# Changes to a minibinder against a Haemophilus Sel1 repeat protein

The target is a Sel1 repeat family protein from Haemophilus.

Target sequence: MNKFKITVTTILLGLSLISVSTYTSAWTAEQSKIAAAMSDRLMQAVNEVEARNYSKAIEYAEPVANTPITEYNQEIVVMAQFFLGYSHLAKKNKKKAILWLQKACKNGHSDSCEMLENNKK

Starting minibinder sequence: SEEGKEAFREFLERKRDFLKKMLKLDGEAKESMIRYMLKSDIETGKELGVSPEEAERIFYEFLESL

Every structure and outcome described here comes from computation, and none has been measured.

## Candidate 1: Y36->G

Y36->G is expected to hurt badly. In the binder's second helix, Y36 lies against target E75, V78, M79, G108 and H109. Glycine has no side chain to cover that surface, and the variant cannot be placed reliably, which suggests that the ring is an anchor. The starting design remains the incumbent, the best so far.

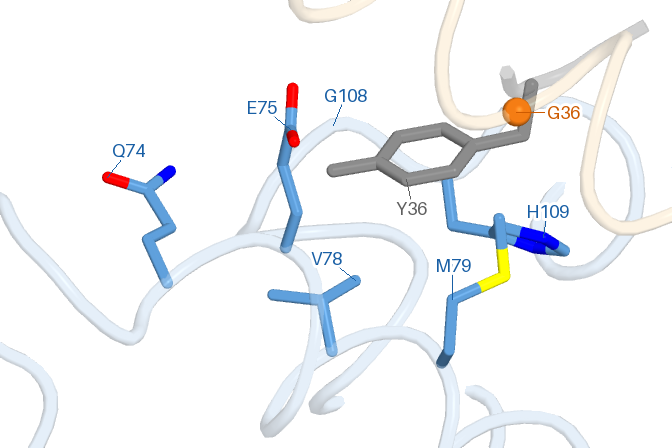
Y36->G near target E75, V78, M79, G108 and H109, with the old side chain in gray, the new residue in orange and target residues in blue. Dashes in these pictures mark polar contacts in a single prediction; the discussion ignores those that don't recur across predictions.

## Candidate 2: M37->F

Predicted affinity decreases with M37->F. This second-helix methionine rests on target M79, whereas the phenylalanine variant has no trustworthy pose. A rigid ring may fit poorly where a flexible chain can adapt. The change is dropped.

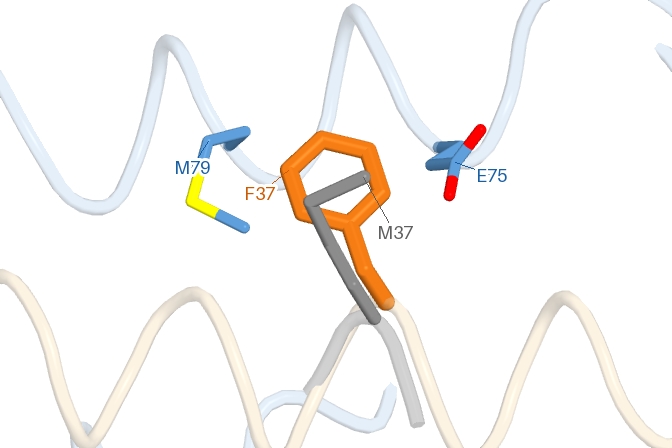
M37->F beside target E75 and M79.

## Candidate 3: F11->Y

F11->Y leaves predicted affinity about the same. F11, in the binder's first helix, has no consistent target contact, and tyrosine only grazes target E75, so the added hydroxyl probably has little to do. The incumbent stays.

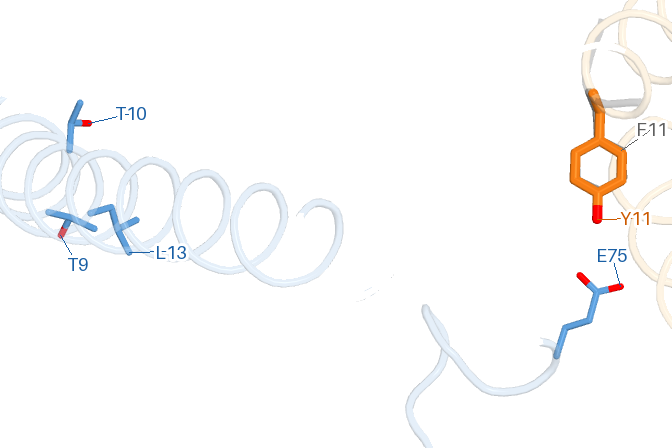
F11->Y with target T9, T10, L13 and E75.

## Candidate 4: D26->P

D26->P is expected to make little difference. In the binder's loop, D26 forms a salt bridge with target R52; proline gives that up and just brushes target V49, E50 and Y86. Either the bridge is worth little or a stiffer loop compensates for it. D26 is retained.

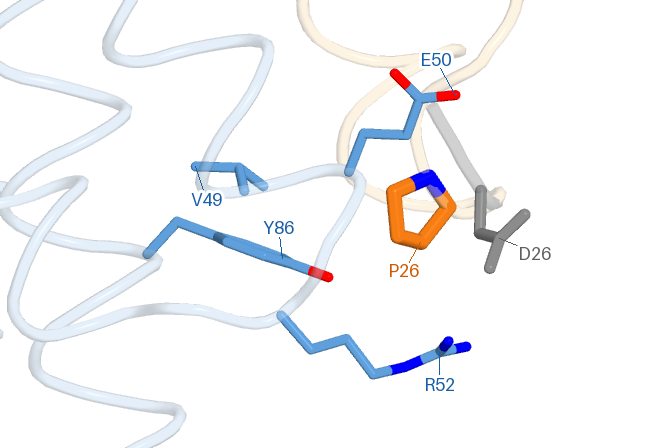
D26->P near target V49, E50, R52 and Y86.

## Candidate 5: R14->S, K15->N and T44->F

Together, R14->S, K15->N and T44->F are predicted to destabilize the complex. Binder R14 and T44 have no steady partners on the target, but K15, in the first helix, pairs with target E75. Losing that salt bridge is a plausible cause, although the variant's pose is uncertain and the changes are not separated here. None is kept.

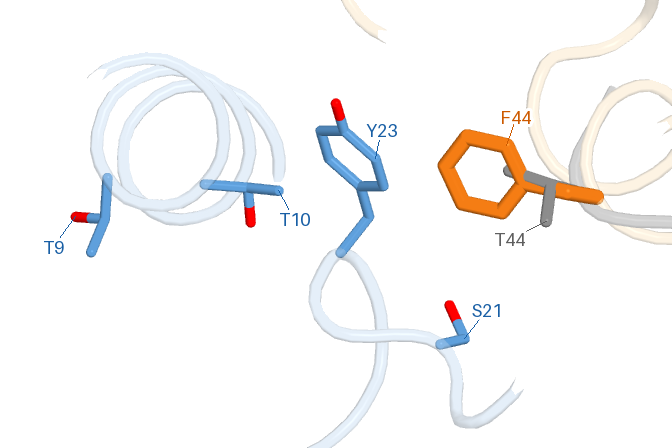
T44->F with target T9, T10, S21 and Y23.

## Candidate 6: S32->A

With S32->A, predicted affinity increases greatly. In the second helix, serine sits against target F82 and D111 and hydrogen-bonds to D111. Alanine keeps the packing without the hydrogen bond, and binder E28 now meets target Y86. Alanine favors a helix and is easier to bury beside an aromatic ring, which may outweigh the lost bond. This candidate becomes the incumbent.

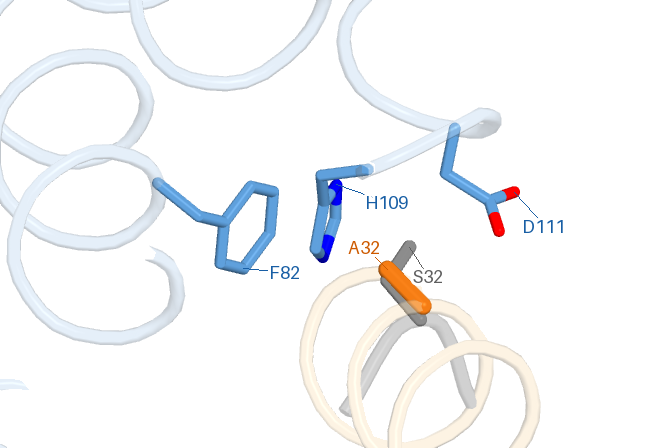
S32->A beside target F82, H109 and D111.

## Candidate 7: K24->A

K24->A is expected to hurt. Lysine, at the end of the first helix, lies along target E50, which alanine hardly reaches. Binder M22 gains packing on target V46 and F83, but binder F18, E28 and S40 lose theirs on target V46, Y86 and E75, respectively. A long, positive side chain beside E50 may help seat the binder, and K24 stays.

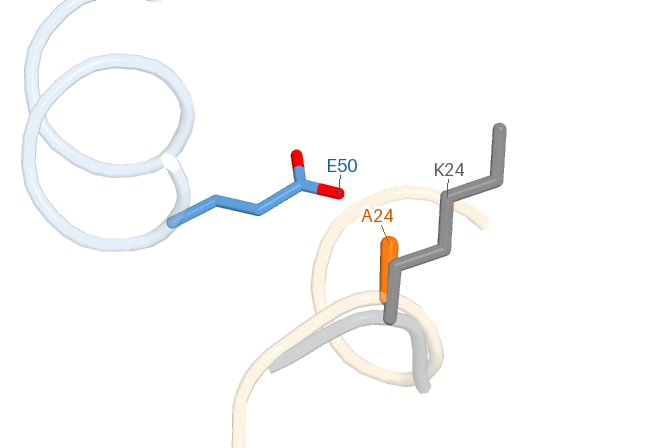
K24->A next to target E50.

## Candidate 8: D17->L, E28->D and M33->K

Predicted affinity decreases sharply with D17->L, E28->D and M33->K. In the incumbent, first-helix D17 only skims target M43, while second-helix E28 rests on target Y86 and M33 nestles against target M79, F82 and F83. No dependable pose emerges for the variant. Putting a charge into that hydrophobic patch is the likeliest problem, though it is not tested alone. The set is discarded.

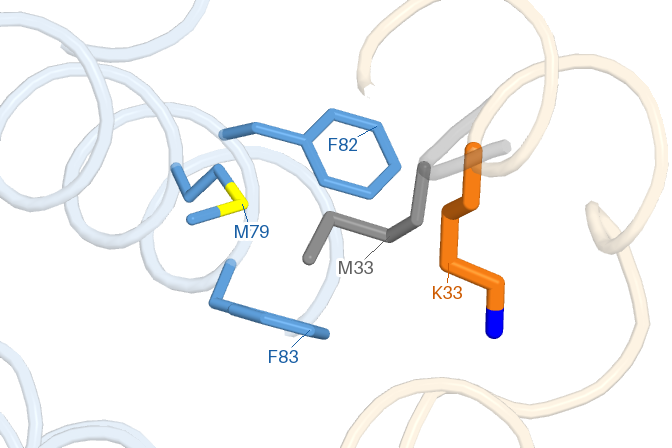
M33->K near target M79, F82 and F83, with the variant laid onto the incumbent's pose.

## Candidate 9: K15->E, D26->E and E47->P

The combination K15->E, D26->E and E47->P is predicted to destabilize the complex. Binder E26 preserves the salt bridge to target R52, but E15 loses the one to target E75, and P47 loses a faint contact with target N2.

The binder shifts: its M22 gains target V46, while its F18, E28 and Y36 leave target V46, Y86 and G108, respectively. The charge reversal or a proline in the second helix could be responsible. The incumbent holds.

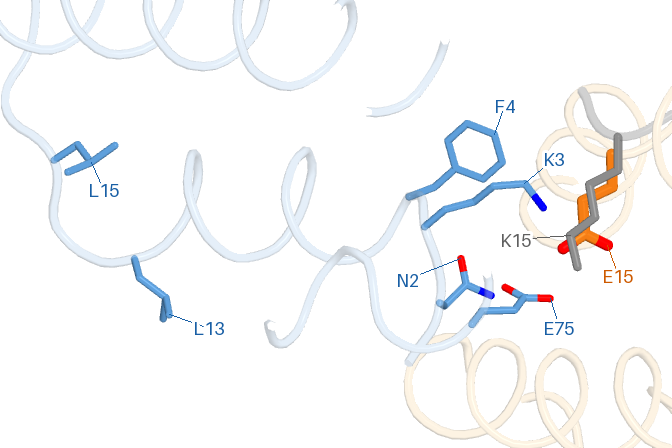
K15->E with target E75 and nearby N2, K3, F4, L13 and L15.

## Candidate 10: M22->R, E28->Q and A32->P

M22->R, E28->Q and A32->P are expected to hurt severely as a group. Beforehand, binder M22 lightly touches target V46, E28 lies on target Y86, and A32 fits against target F82 and D111. Afterward, the binder has no convincing placement. Proline may distort the second helix, and arginine brings charge from the first helix toward a hydrophobic surface, but neither can be singled out. None is carried forward.

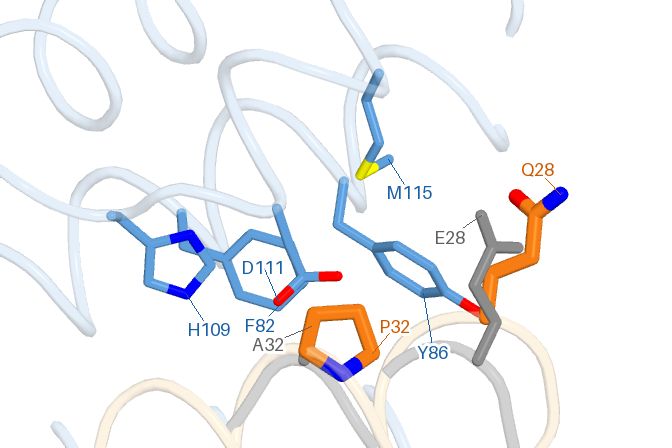
A32->P and E28->Q near target F82, Y86, H109, D111 and M115, with the variant superposed on the incumbent's pose.

## Candidate 11: L25->G

Predicted affinity is essentially unchanged by L25->G. The loop leucine covers target V46, V49, E50 and F83, and glycine keeps none of this.

The pose moves, however. Binder F18 trades target V46 for S39, binder K21 trades target M43 and N47 for a salt bridge with D40, and binder A29 reaches target E50. These new contacts may offset the loss. The incumbent keeps L25.

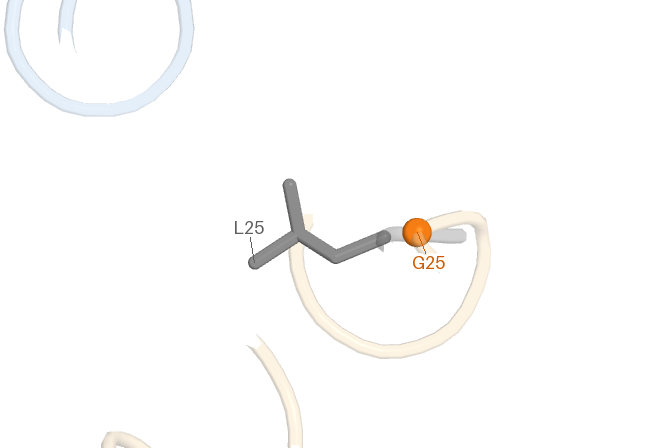
L25->G, with the old binder laid onto the new pose and no target residue close enough to draw.

## Candidate 12: A29->Y, T44->S and E47->S

With A29->Y, T44->S and E47->S, all in the second helix, predicted affinity decreases. A29 touches target Y86; tyrosine also reaches target V46, V49, F82 and F83 and hydrogen-bonds to E50. Neither new serine engages the target.

The binder shifts, its M37 gaining target E75 while its F18 loses target V46 and its K21 loses target N47. The larger ring may win local contacts at the expense of the overall fit, though the serines could also weaken the helix. The changes are dropped.

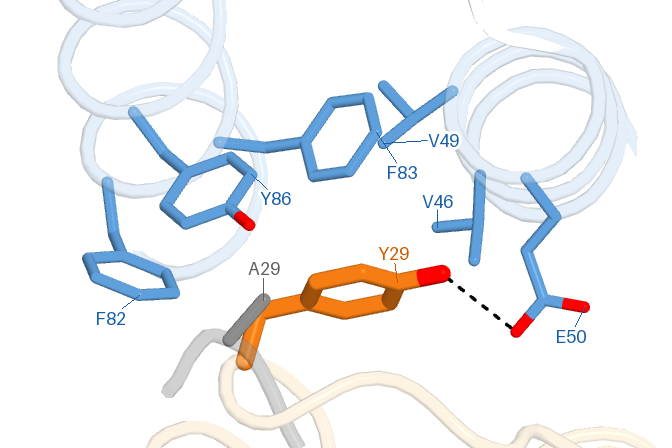
A29->Y among target V46, V49, E50, F82, F83 and Y86.

## Candidate 13: K24->R and Y36->F

The pair K24->R and Y36->F is expected neither to help nor to hurt appreciably. Arginine lies on target E50 as lysine does, and phenylalanine covers the same target residues as tyrosine, although binder E28 loses target Y86. The ring at position 36 therefore seems to matter more than its hydroxyl. The incumbent is unchanged.

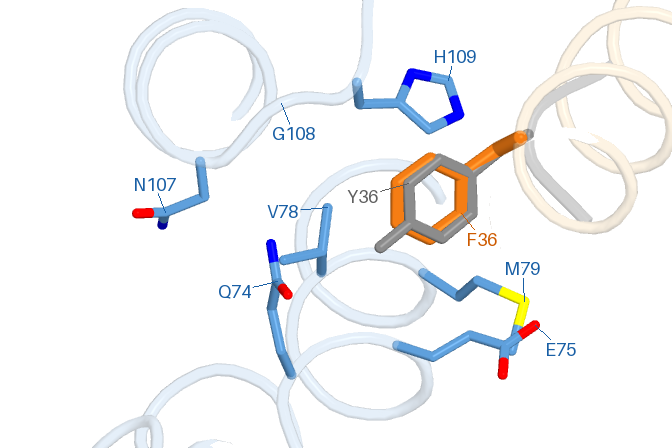
Y36->F against target E75, V78, M79, G108 and H109.

## Candidate 14: K15->N

On its own, K15->N is predicted to destabilize the complex strongly. The short, neutral asparagine loses the salt bridge to target E75, and the pose slides. Binder F18, E28 and Y36 lose target V46, Y86 and G108, respectively. New packing of binder M22 on target V46 and F83, and of binder E28 on target M115, apparently cannot compensate. The lysine probably helps hold the interface in register, and it stays.

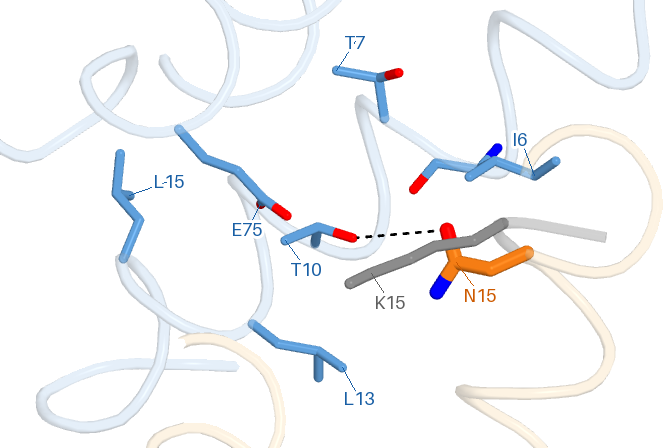
K15->N with target E75 and nearby I6, T7, T10, L13 and L15.

## Candidate 15: A32->N

A32->N brings a large decrease in predicted affinity. Alanine tucks against target F82 and D111, while the asparagine variant yields no reliable pose. Since serine also fares much worse than alanine, this site appears to prefer a small, nonpolar, helix-forming residue. A32 remains.

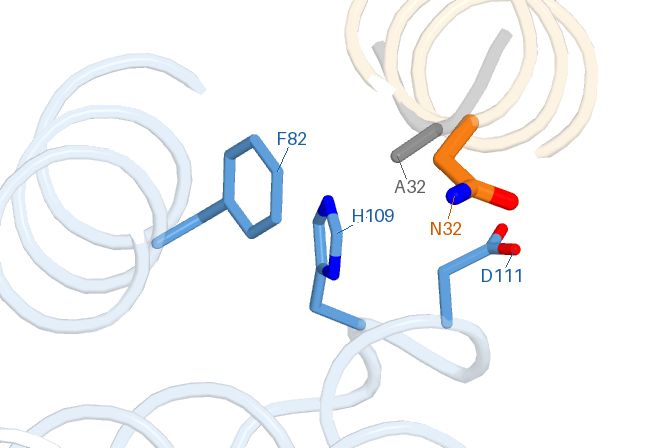
A32->N beside target F82, H109 and D111, with the variant overlaid on the incumbent's pose.

## Candidate 16: K15->L, R35->L and K39->A

Making K15->L, R35->L and K39->A together is expected to hurt greatly. Binder K15 and R35 form salt bridges with target E75 and D111, respectively, and binder K39 hydrogen-bonds to the backbone of target G108. Nonpolar side chains can do none of this, and the variant's placement is uncertain. Because replacing K15 alone can be so costly, the share due to the two second-helix changes is unknown. The incumbent stands.

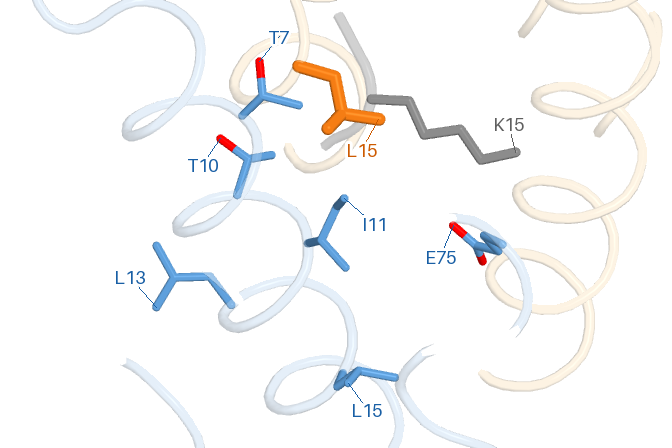
K15->L with target T7, T10, I11, L13, L15 and E75.

## Candidate 17: F18->M and G27->A

F18->M with G27->A is predicted to stabilize the complex. In the first helix, F18 contacts target L42, M43, V46 and M79, of which methionine keeps L42 and M43. Binder M22 gains target F83 and the backbone of binder A32 hydrogen-bonds to target H109, while binder E28 loses target Y86.

Position 27 has no steady target contact before or after. Alanine there may firm up the start of the second helix, or the flexible methionine may let the binder settle better. Both changes enter the new incumbent.

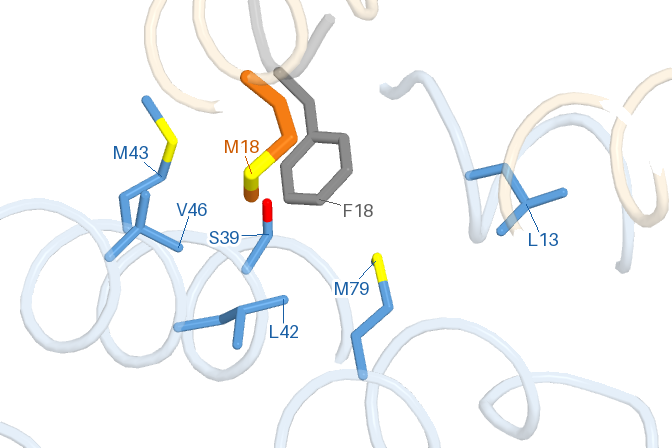
F18->M near target S39, L42, M43, V46 and M79.

## Candidate 18: E31->V, M37->L and D41->A

Predicted affinity increases with E31->V, M37->L and D41->A, all in the second helix. Position 31 only grazes target D111 either way. Leucine keeps the contact with target M79 and adds target E75, while alanine removes a negative charge close to E75. Binder M18 trades target L42 for M79, binder E28 regains target Y86, and binder K21 loses packing on target N47.

Relief of charge repulsion is an attractive explanation, and leucine may fit where phenylalanine does not, but no change is isolated. All three are kept.

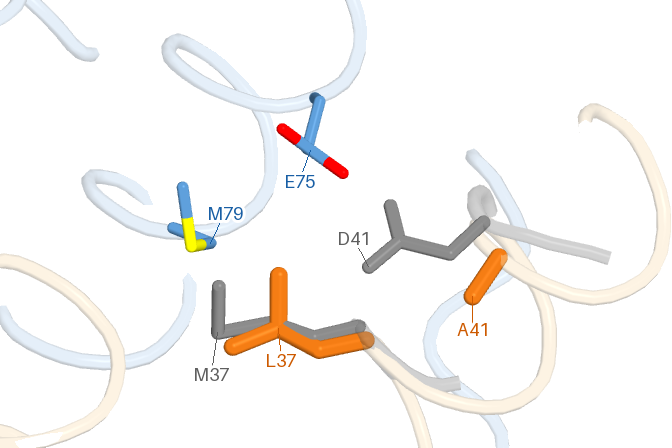
M37->L and D41->A beside target E75 and M79.

## The final design: S32->A, F18->M, G27->A, E31->V, M37->L and D41->A

Candidate 18 is the best design overall, with a confidently modelled interface and a predicted affinity far above that of the start.

Final sequence: SEEGKEAFREFLERKRDMLKKMLKLDAEAKVAMIRYLLKSAIETGKELGVSPEEAERIFYEFLESL

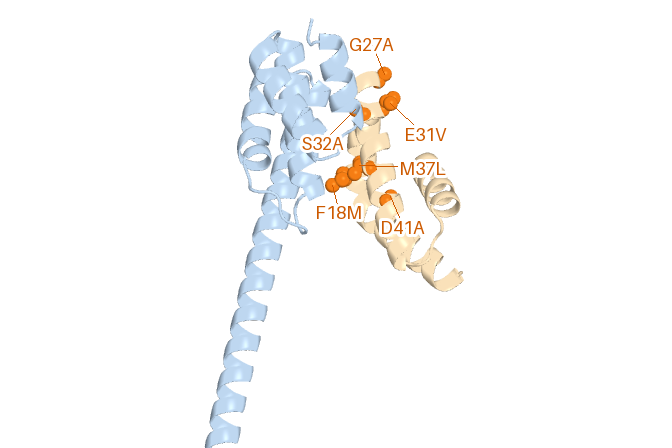
The whole final complex, with the target in pale blue, the binder in pale orange and side chains that differ from the start as orange spheres.

## What this target wants from a binder

The predictions favor a hydrophobic center laid over target M79, F82 and F83. Binder position 36 wants an aromatic ring, with or without a hydroxyl, and position 32 does best with alanine, the only single change predicted to help on its own. Methionine at 33, leucine at 37 and methionine at 18 add nonpolar packing, although the support for each comes from grouped changes.

Around that center, the predictions favor positive side chains facing the target's acidic residues. Binder K15 opposite target E75 is the clearest case, followed by lysine or arginine at binder position 24 beside target E50. Binder R35 and K39 keep their links to target D111 and G108, but their separate worth is untested. A neutral residue at binder position 41, near target E75, also appears suitable. The binder's loop is more forgiving, accepting glycine at 25 or proline at 26.

The predictions argue against removing the binder's ring at 36, losing its positive charge at 15, shortening 24 to alanine, or placing a polar side chain at 32 or phenylalanine at 37. Less directly, they warn against charge at 22 or 33, proline within the second helix, and bulk at 29, where added contacts come with lower predicted affinity.